# Minibinder mutations against a hemerythrin-like protein

The target was a hemerythrin-like domain-containing protein from Rhodospirillales.

Target sequence: MNLRCQLGEHDKMTDGSGARQFVLPQAFHIHFRDIDPQHEGLVDVINDCADQLVDGELREFESAFSAFVARLTSHFKYEEDQMAELGYHGLEWHREHHQECLSRVRDLIETMREQGYASLQDLRICFHDILHDIARADLKYGEFLDAQRLRT

Starting binder: SEREERESARRLRRLIRRMREEGGGDPALRAEAEEAVFEAFDLLFENPQGSPALIELARQLYAALRRGQ

Predicted structure:
């Protein structure tokens, strides 16, 4: 499968730091337990997926993408268990958003398998939406955590 | 783009000021602030080395939203 036509353009990005195509801006850290380190771990595996799409064979990409799905699933479970433990009122809404993210990710890989190639543009859109949704949902959880600390 | 980053930074500055003066309890103000923060998220996702001012303003407003201010 040839993927070069889907990488967009040769450009004058910083000196090959293109190896880090995805970043979660540190402005969006919530500073609670292991959440921020887990977000950084997700970003690491997302970048591994992009690297394999550019440089690897389809099999290596699928392996990296499976690792991303496993890491995302584990991260969501970690958050949901913590939210349940703390009595977070938005837990069910948060669970629904987590399931929507997982469904989107699964639909993407199924589409890639059916058509026999992967698009870096589609992958970039998917990762943007996932990281955006994570940061937005965690803002509401962060508000709860701050309120919890002020009462205790 | 640089223009979009400047526009976003101006919007974030205004909203930080309004949150400080009016308090973070007004749902309409909070919704507007959330929109602005996630507009900045999109810009920073596409250009992580965006202006230092935009990064700091996004951090301040995101933190203010967390604290209910």

All structures and outcomes were computed, and none was confirmed by experiment.

## Trial 1: R59K and Y62F

In the binder's third helix, Arg59 rested against target Ala27, while Tyr62 met target Phe28, Ile30 and Leu139 and hydrogen-bonded to the Ala135 backbone. When R59K and Y62F were made, predicted binding fell sharply. The variant could not be placed reliably, leaving the responsible mutation unknown.

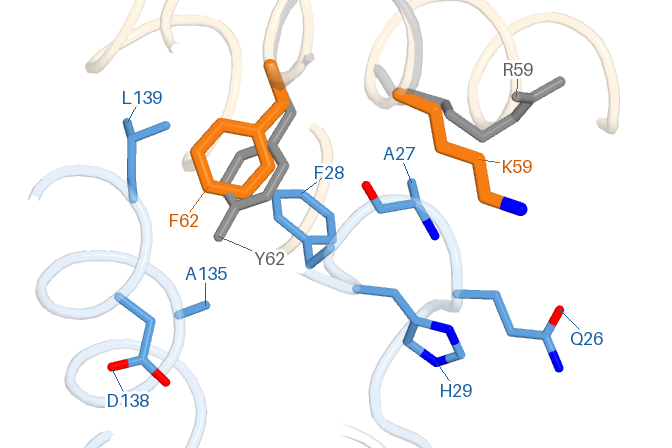
R59K and Y62F overlaid on the earlier pose near target Ala27 and Phe28, with old side chains gray, new ones orange and target residues blue. Each close-up shows one of several predicted models, with close polar atoms joined by dashes; the text counts only contacts that most of the models share.

## Trial 2: E34Q and Y62M

Glu34, in the second helix, formed salt bridges with target Arg136 and Lys140 and touched Leu139; Tyr62 lay against target Phe28. With E34Q and Y62M applied, modelled binding weakened greatly. No dependable pose emerged, though losing a charge opposite basic residues may have contributed.

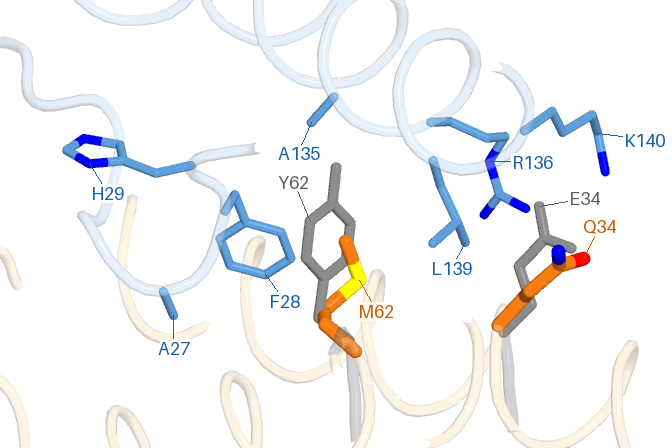
E34Q and Y62M overlaid on the earlier pose near target Phe28, Arg136 and Lys140.

## Trial 3: F38E and Y62V

Binder Phe38 lay against target His132, Ala135 and Arg136, and Tyr62 also reached Ala135. With F38E and Y62V, predicted binding came out far below that of the starting design. The pose was uncertain, but a carboxylate was plausibly a poor substitute for a packed ring.

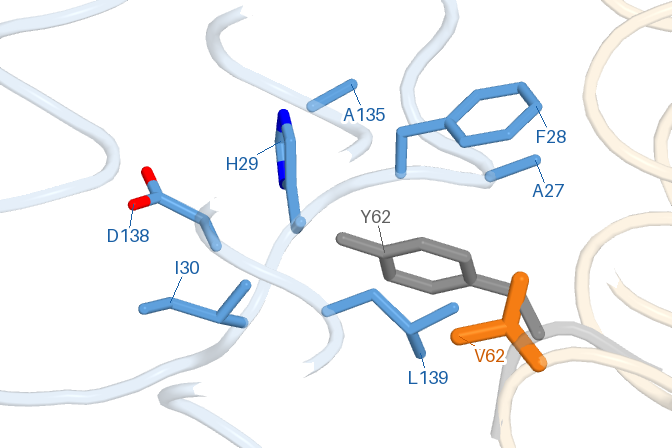
Y62V overlaid on the earlier pose near target Phe28 and Leu139.

## Trial 4: F38L and A58D

Phe38 covered part of a target helix, whereas Ala58, in the third helix, only grazed target Ala27. F38L and A58D greatly lowered predicted affinity. The complex was unresolved; reduced packing or a charge beside a nonpolar surface could have been responsible.

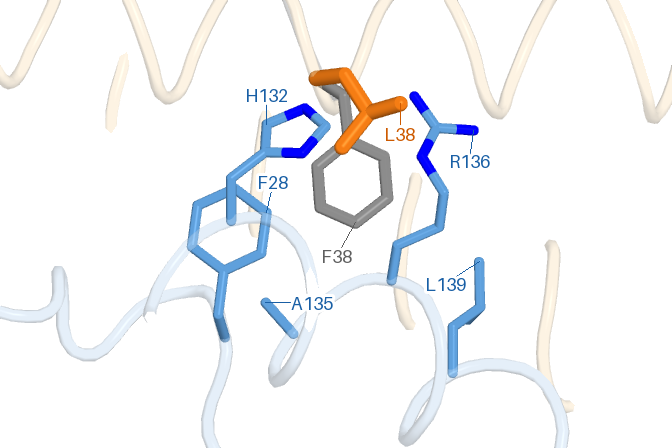
F38L overlaid on the earlier pose near target His132, Ala135 and Arg136.

## Trial 5: Y62I and L65I

Binder Tyr62 and Leu65 both contacted target Leu139. When Y62I and L65I were made, computed binding dropped steeply. Both side chains remained hydrophobic, and without a reliable pose the loss went unexplained.

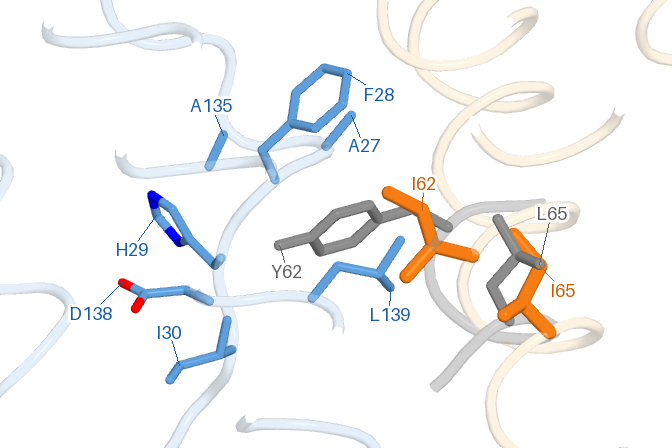
Y62I and L65I overlaid on the earlier pose near target Phe28 and Leu139.

## Trial 6: F45S and I55Q

Phe45, in the second helix, contacted target Phe22, His128 and Leu131, while Ile55, in the third, brushed target Ala27. With F45S and I55Q applied, predicted binding strengthened, and this became the best design so far.

Ser45 lightly touched target Val23, Pro25 and His128, and Gln55 skimmed Pro25 through Ala27. Binder Tyr62 lost its hydrogen bond, Glu46 its salt bridge to target Arg124, and Glu34 its packing against Arg136. These contacts did not explain the gain, though less bulk at 45 or a polar group at 55 may have helped.

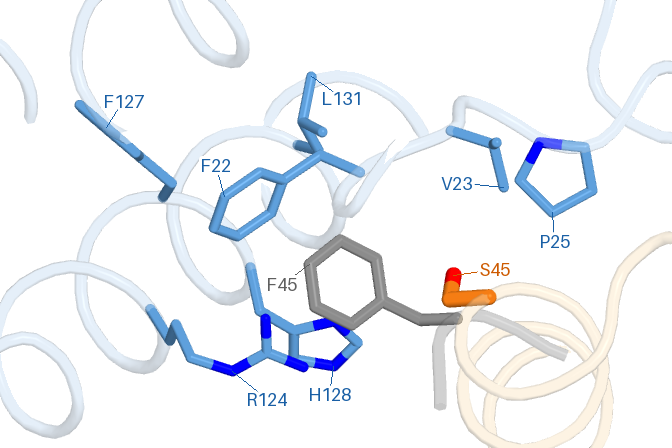
F45S near target Phe22, Pro25, His128 and Leu131.

## Trial 7: D42E

Asp42, in the second helix, touched and hydrogen-bonded to target His128. With D42E, modelled binding came out stronger than for the best design so far, and the mutation was kept. Glu42 made the same contacts, so any benefit from its longer reach remained conjectural.

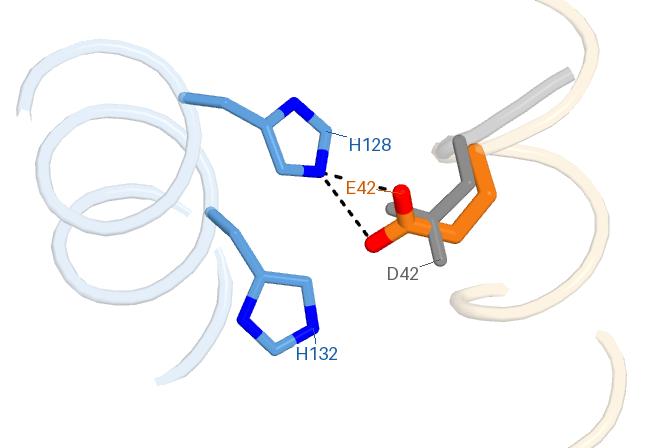
D42E beside target His128 and His132.

## Trial 8: Q55W and R66V

Gln55 now hydrogen-bonded to the backbone of target Ala27. Binder Arg66 bonded to the backbone at target Ile30 and Gly142 and formed a salt bridge with Asp146. Q55W and R66V sharply lowered predicted affinity. No trustworthy pose resulted, perhaps because both polar anchors were removed.

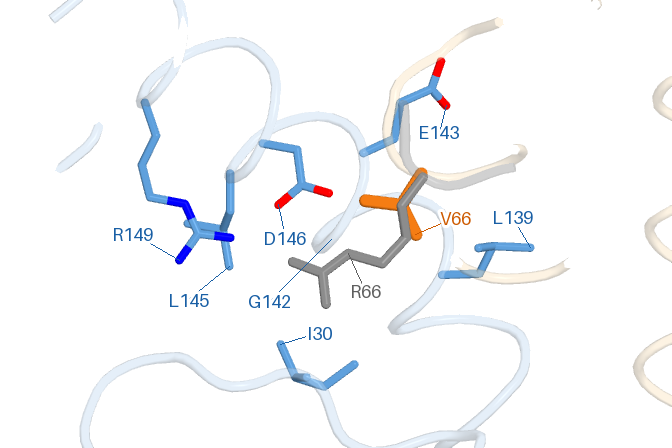
R66V overlaid on the earlier pose near target Ile30, Gly142 and Asp146.

## Trial 9: S45W and Q55N

Ser45 made only glancing contact with the target, and Gln55 bonded to its Ala27 backbone. When S45W and Q55N were made, predicted binding fell substantially.

Trp45 contacted target Phe22, Arg124, Phe127, His128 and Leu131, but binder Phe41 lost contact with Leu24 and Ala135, and the shorter Asn55 made no hydrogen bond. The large ring may have displaced neighbouring packing, although its effect was not isolated.

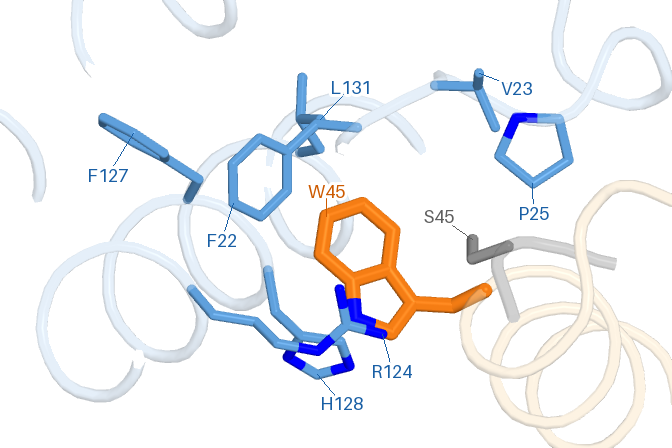
S45W near target Phe22, Arg124, Phe127 and His128.

## Trial 10: A58M and R59D

Binder Ala58 and Arg59 both faced target Ala27, the former only loosely. With A58M and R59D applied, computed binding weakened markedly. The pose was unreliable; crowding or the charge reversal may have disturbed the fit against this loop.

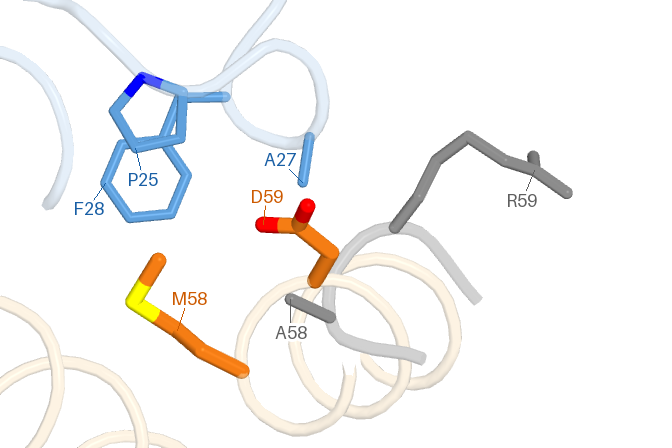
A58M and R59D near target Pro25, Ala27 and Phe28.

## Trial 11: S45V and Y62I

Ser45 skimmed target Val23, Pro25 and His128, and Tyr62 contacted target Phe28 and Leu139. With S45V and Y62I, predicted binding came out stronger, making this the best design so far.

Val45 settled against target Pro25 and His128, and Ile62 against Ala27 and Phe28. Binder Phe38 took over contact with target Leu139 from Leu65. Compact hydrophobic side chains apparently suited these sites. Y62I had fared poorly alongside L65I, suggesting that its companion mutation or background mattered.

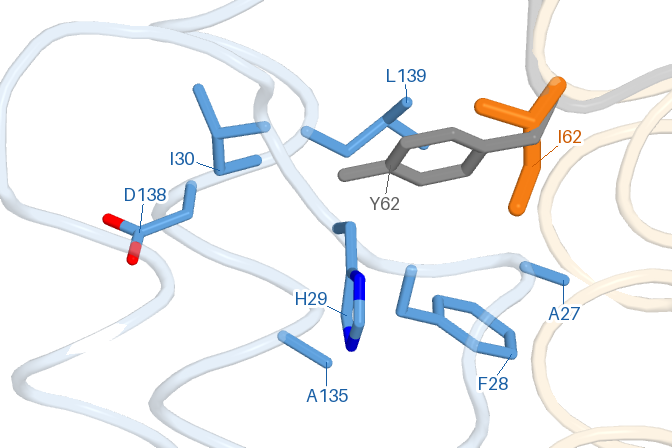
Y62I near target Ala27, Phe28 and Leu139.

## Trial 12: Q49H and R66N

Gln49, in a binder loop, had no persistent target contact, while Arg66 held its backbone bonds and salt bridge to target Asp146. Q49H and R66N lowered predicted affinity. His49 remained unengaged, and Asn66 touched target Glu143 and Asp146 without those polar bonds, probably lacking arginine's reach and charge.

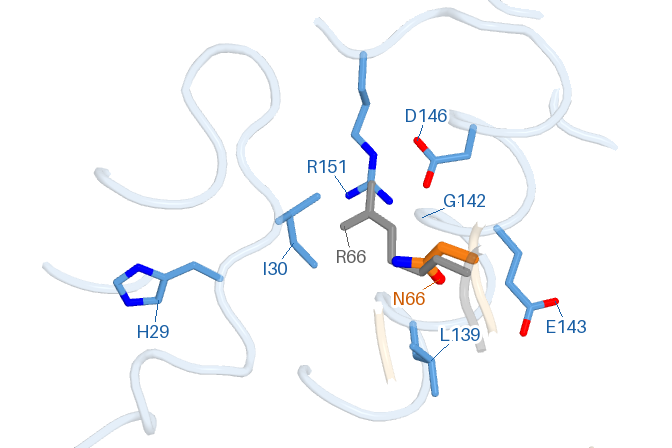
R66N near target Ile30, Gly142, Glu143 and Asp146.

## Trial 13: E35L

Glu35, in the second helix, made no lasting contact with the target. When E35L was made, modelled binding dropped sharply. No reliable complex was obtained, and the contacts offered no explanation.

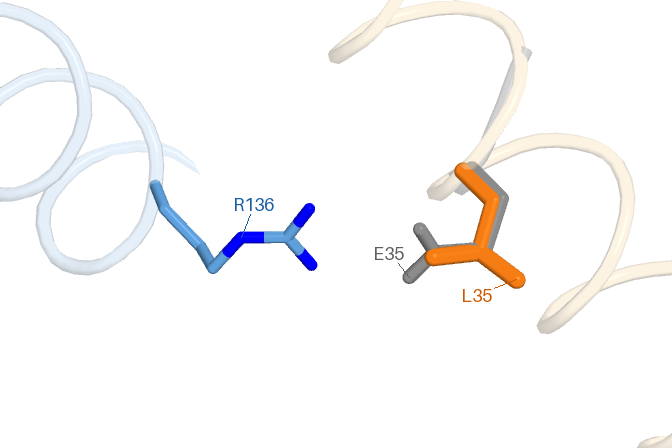
E35L overlaid on the earlier pose near target Arg136.

## Trial 14: L44I and A58V

Binder Leu44 rested on target Pro25, and Ala58 grazed Ala27. With L44I and A58V applied, predicted binding weakened greatly. Ile44 scarcely reached Pro25, while Val58 met target Phe28. Binder Gln55 lost its bond to Ala27, and Arg66 traded its backbone partners for target His29. The branched side chains may have shifted the fit along the loop.

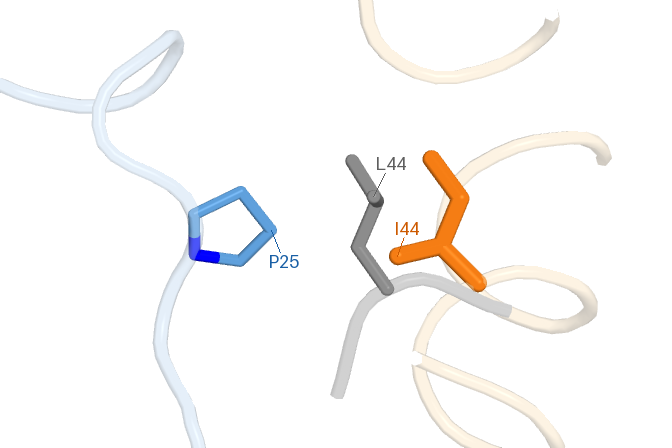
L44I beside target Pro25.

## Trial 15: F38Y

Phe38 contacted target Phe28, Ala135, Arg136 and Leu139. With F38Y, computed binding came out far weaker than for the best design so far. Tyr38 hydrogen-bonded to the Arg136 backbone but lost Phe28 and Ala135, suggesting that the hydroxyl drew the ring away from more valuable nonpolar packing.

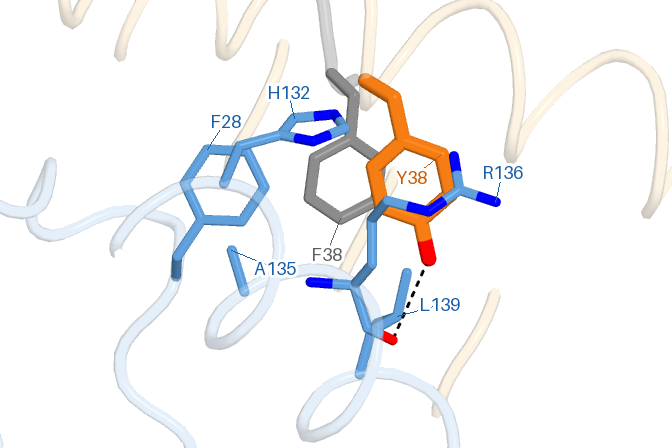
F38Y near target Phe28, Ala135, Arg136 and Leu139.

## Trial 16: R14E and Q55R

Arg14, in the first helix, had no regular target contact, while Gln55 touched target Pro25 and bonded to the Gln26 and Ala27 backbone. R14E and Q55R greatly lowered predicted affinity. Glu14 stayed unengaged, Arg55 merely brushed Ala27, and binder Arg66 lost its salt bridge and switched backbone partners. Arginine probably fitted this loop less well than glutamine.

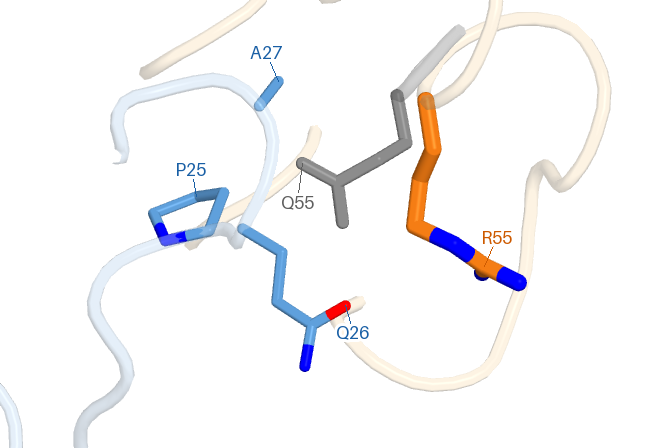
Q55R near target Pro25, Gln26 and Ala27.

## Trial 17: P48S

Pro48, in the loop after the second helix, lay against target Val23. When P48S was made, predicted binding went down. Ser48 only grazed target Arg20, so lost nonpolar contact or a more flexible loop was the likely cost.

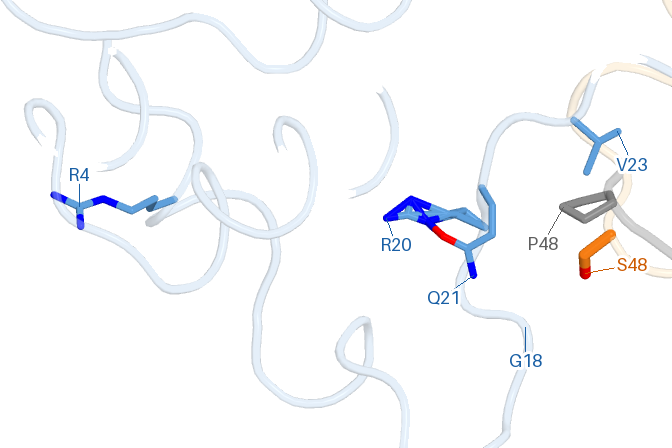
P48S near target Arg20 and Val23.

## Trial 18: F38L and E46N

Phe38 bridged target Phe28 and the helix bearing Ala135, and Glu46 again formed a salt bridge with target Arg124. With F38L and E46N applied, modelled binding weakened sharply. The binder adopted a different pose in which neither new residue held a contact, consistent with losing both anchors.

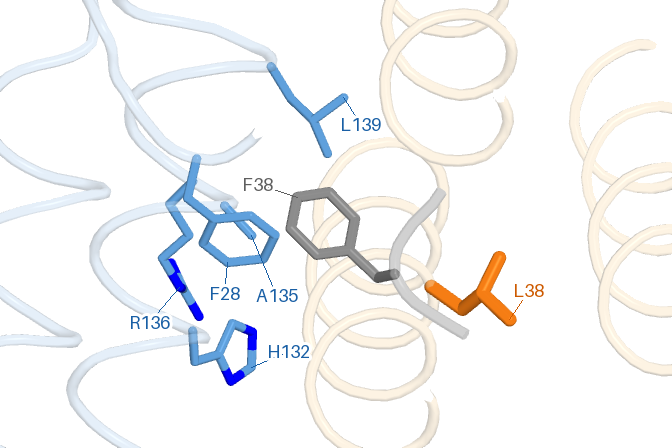
F38L near target Phe28, Ala135 and Leu139.

## What the predictions favored

The best design came from trial 11. It carried D42E, F45V, I55Q and Y62I, had a confidently modelled interface, and was predicted to bind far better than the start.

Final binder: SEREERESARRLRRLIRRMREEGGGDPALRAEAEEAVFEAFELLVENPQGSPALQELARQLIAALRRGQ

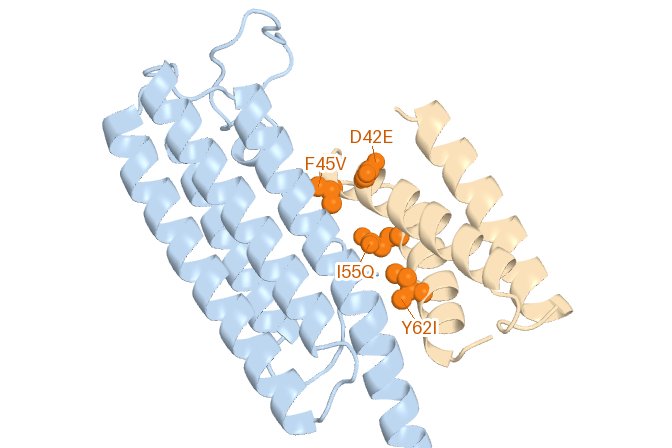
The final complex, with the target pale blue, the binder pale orange and mutated side chains as orange spheres.

The predictions favored a hydrophobic core of binder Val37, Phe38, Phe41 and Ile62 around target Phe28, with the phenylalanines extending to the helix spanning Leu131 to Leu139. Binder Leu44, Val45 and Pro48 covered target Pro25 and Val23, with a compact side chain apparently suiting position 45.

At the edges, they favored glutamine at 55 for the target loop's backbone, and arginine at 66 for backbone bonds and target Asp146. Binder Arg59 rested on target Ala27, while Arg30, Glu34 and Glu46 paired with target Glu143, Lys140 and Arg124, respectively. Glutamate was preferred to aspartate at 42, although it was not among the final contacts.

Single mutations argued against tyrosine at 38, serine at 48 and leucine at 35. Paired mutations argued, less directly, against tryptophan at 45, anything larger than alanine at 58, and replacing Gln55 or Arg66.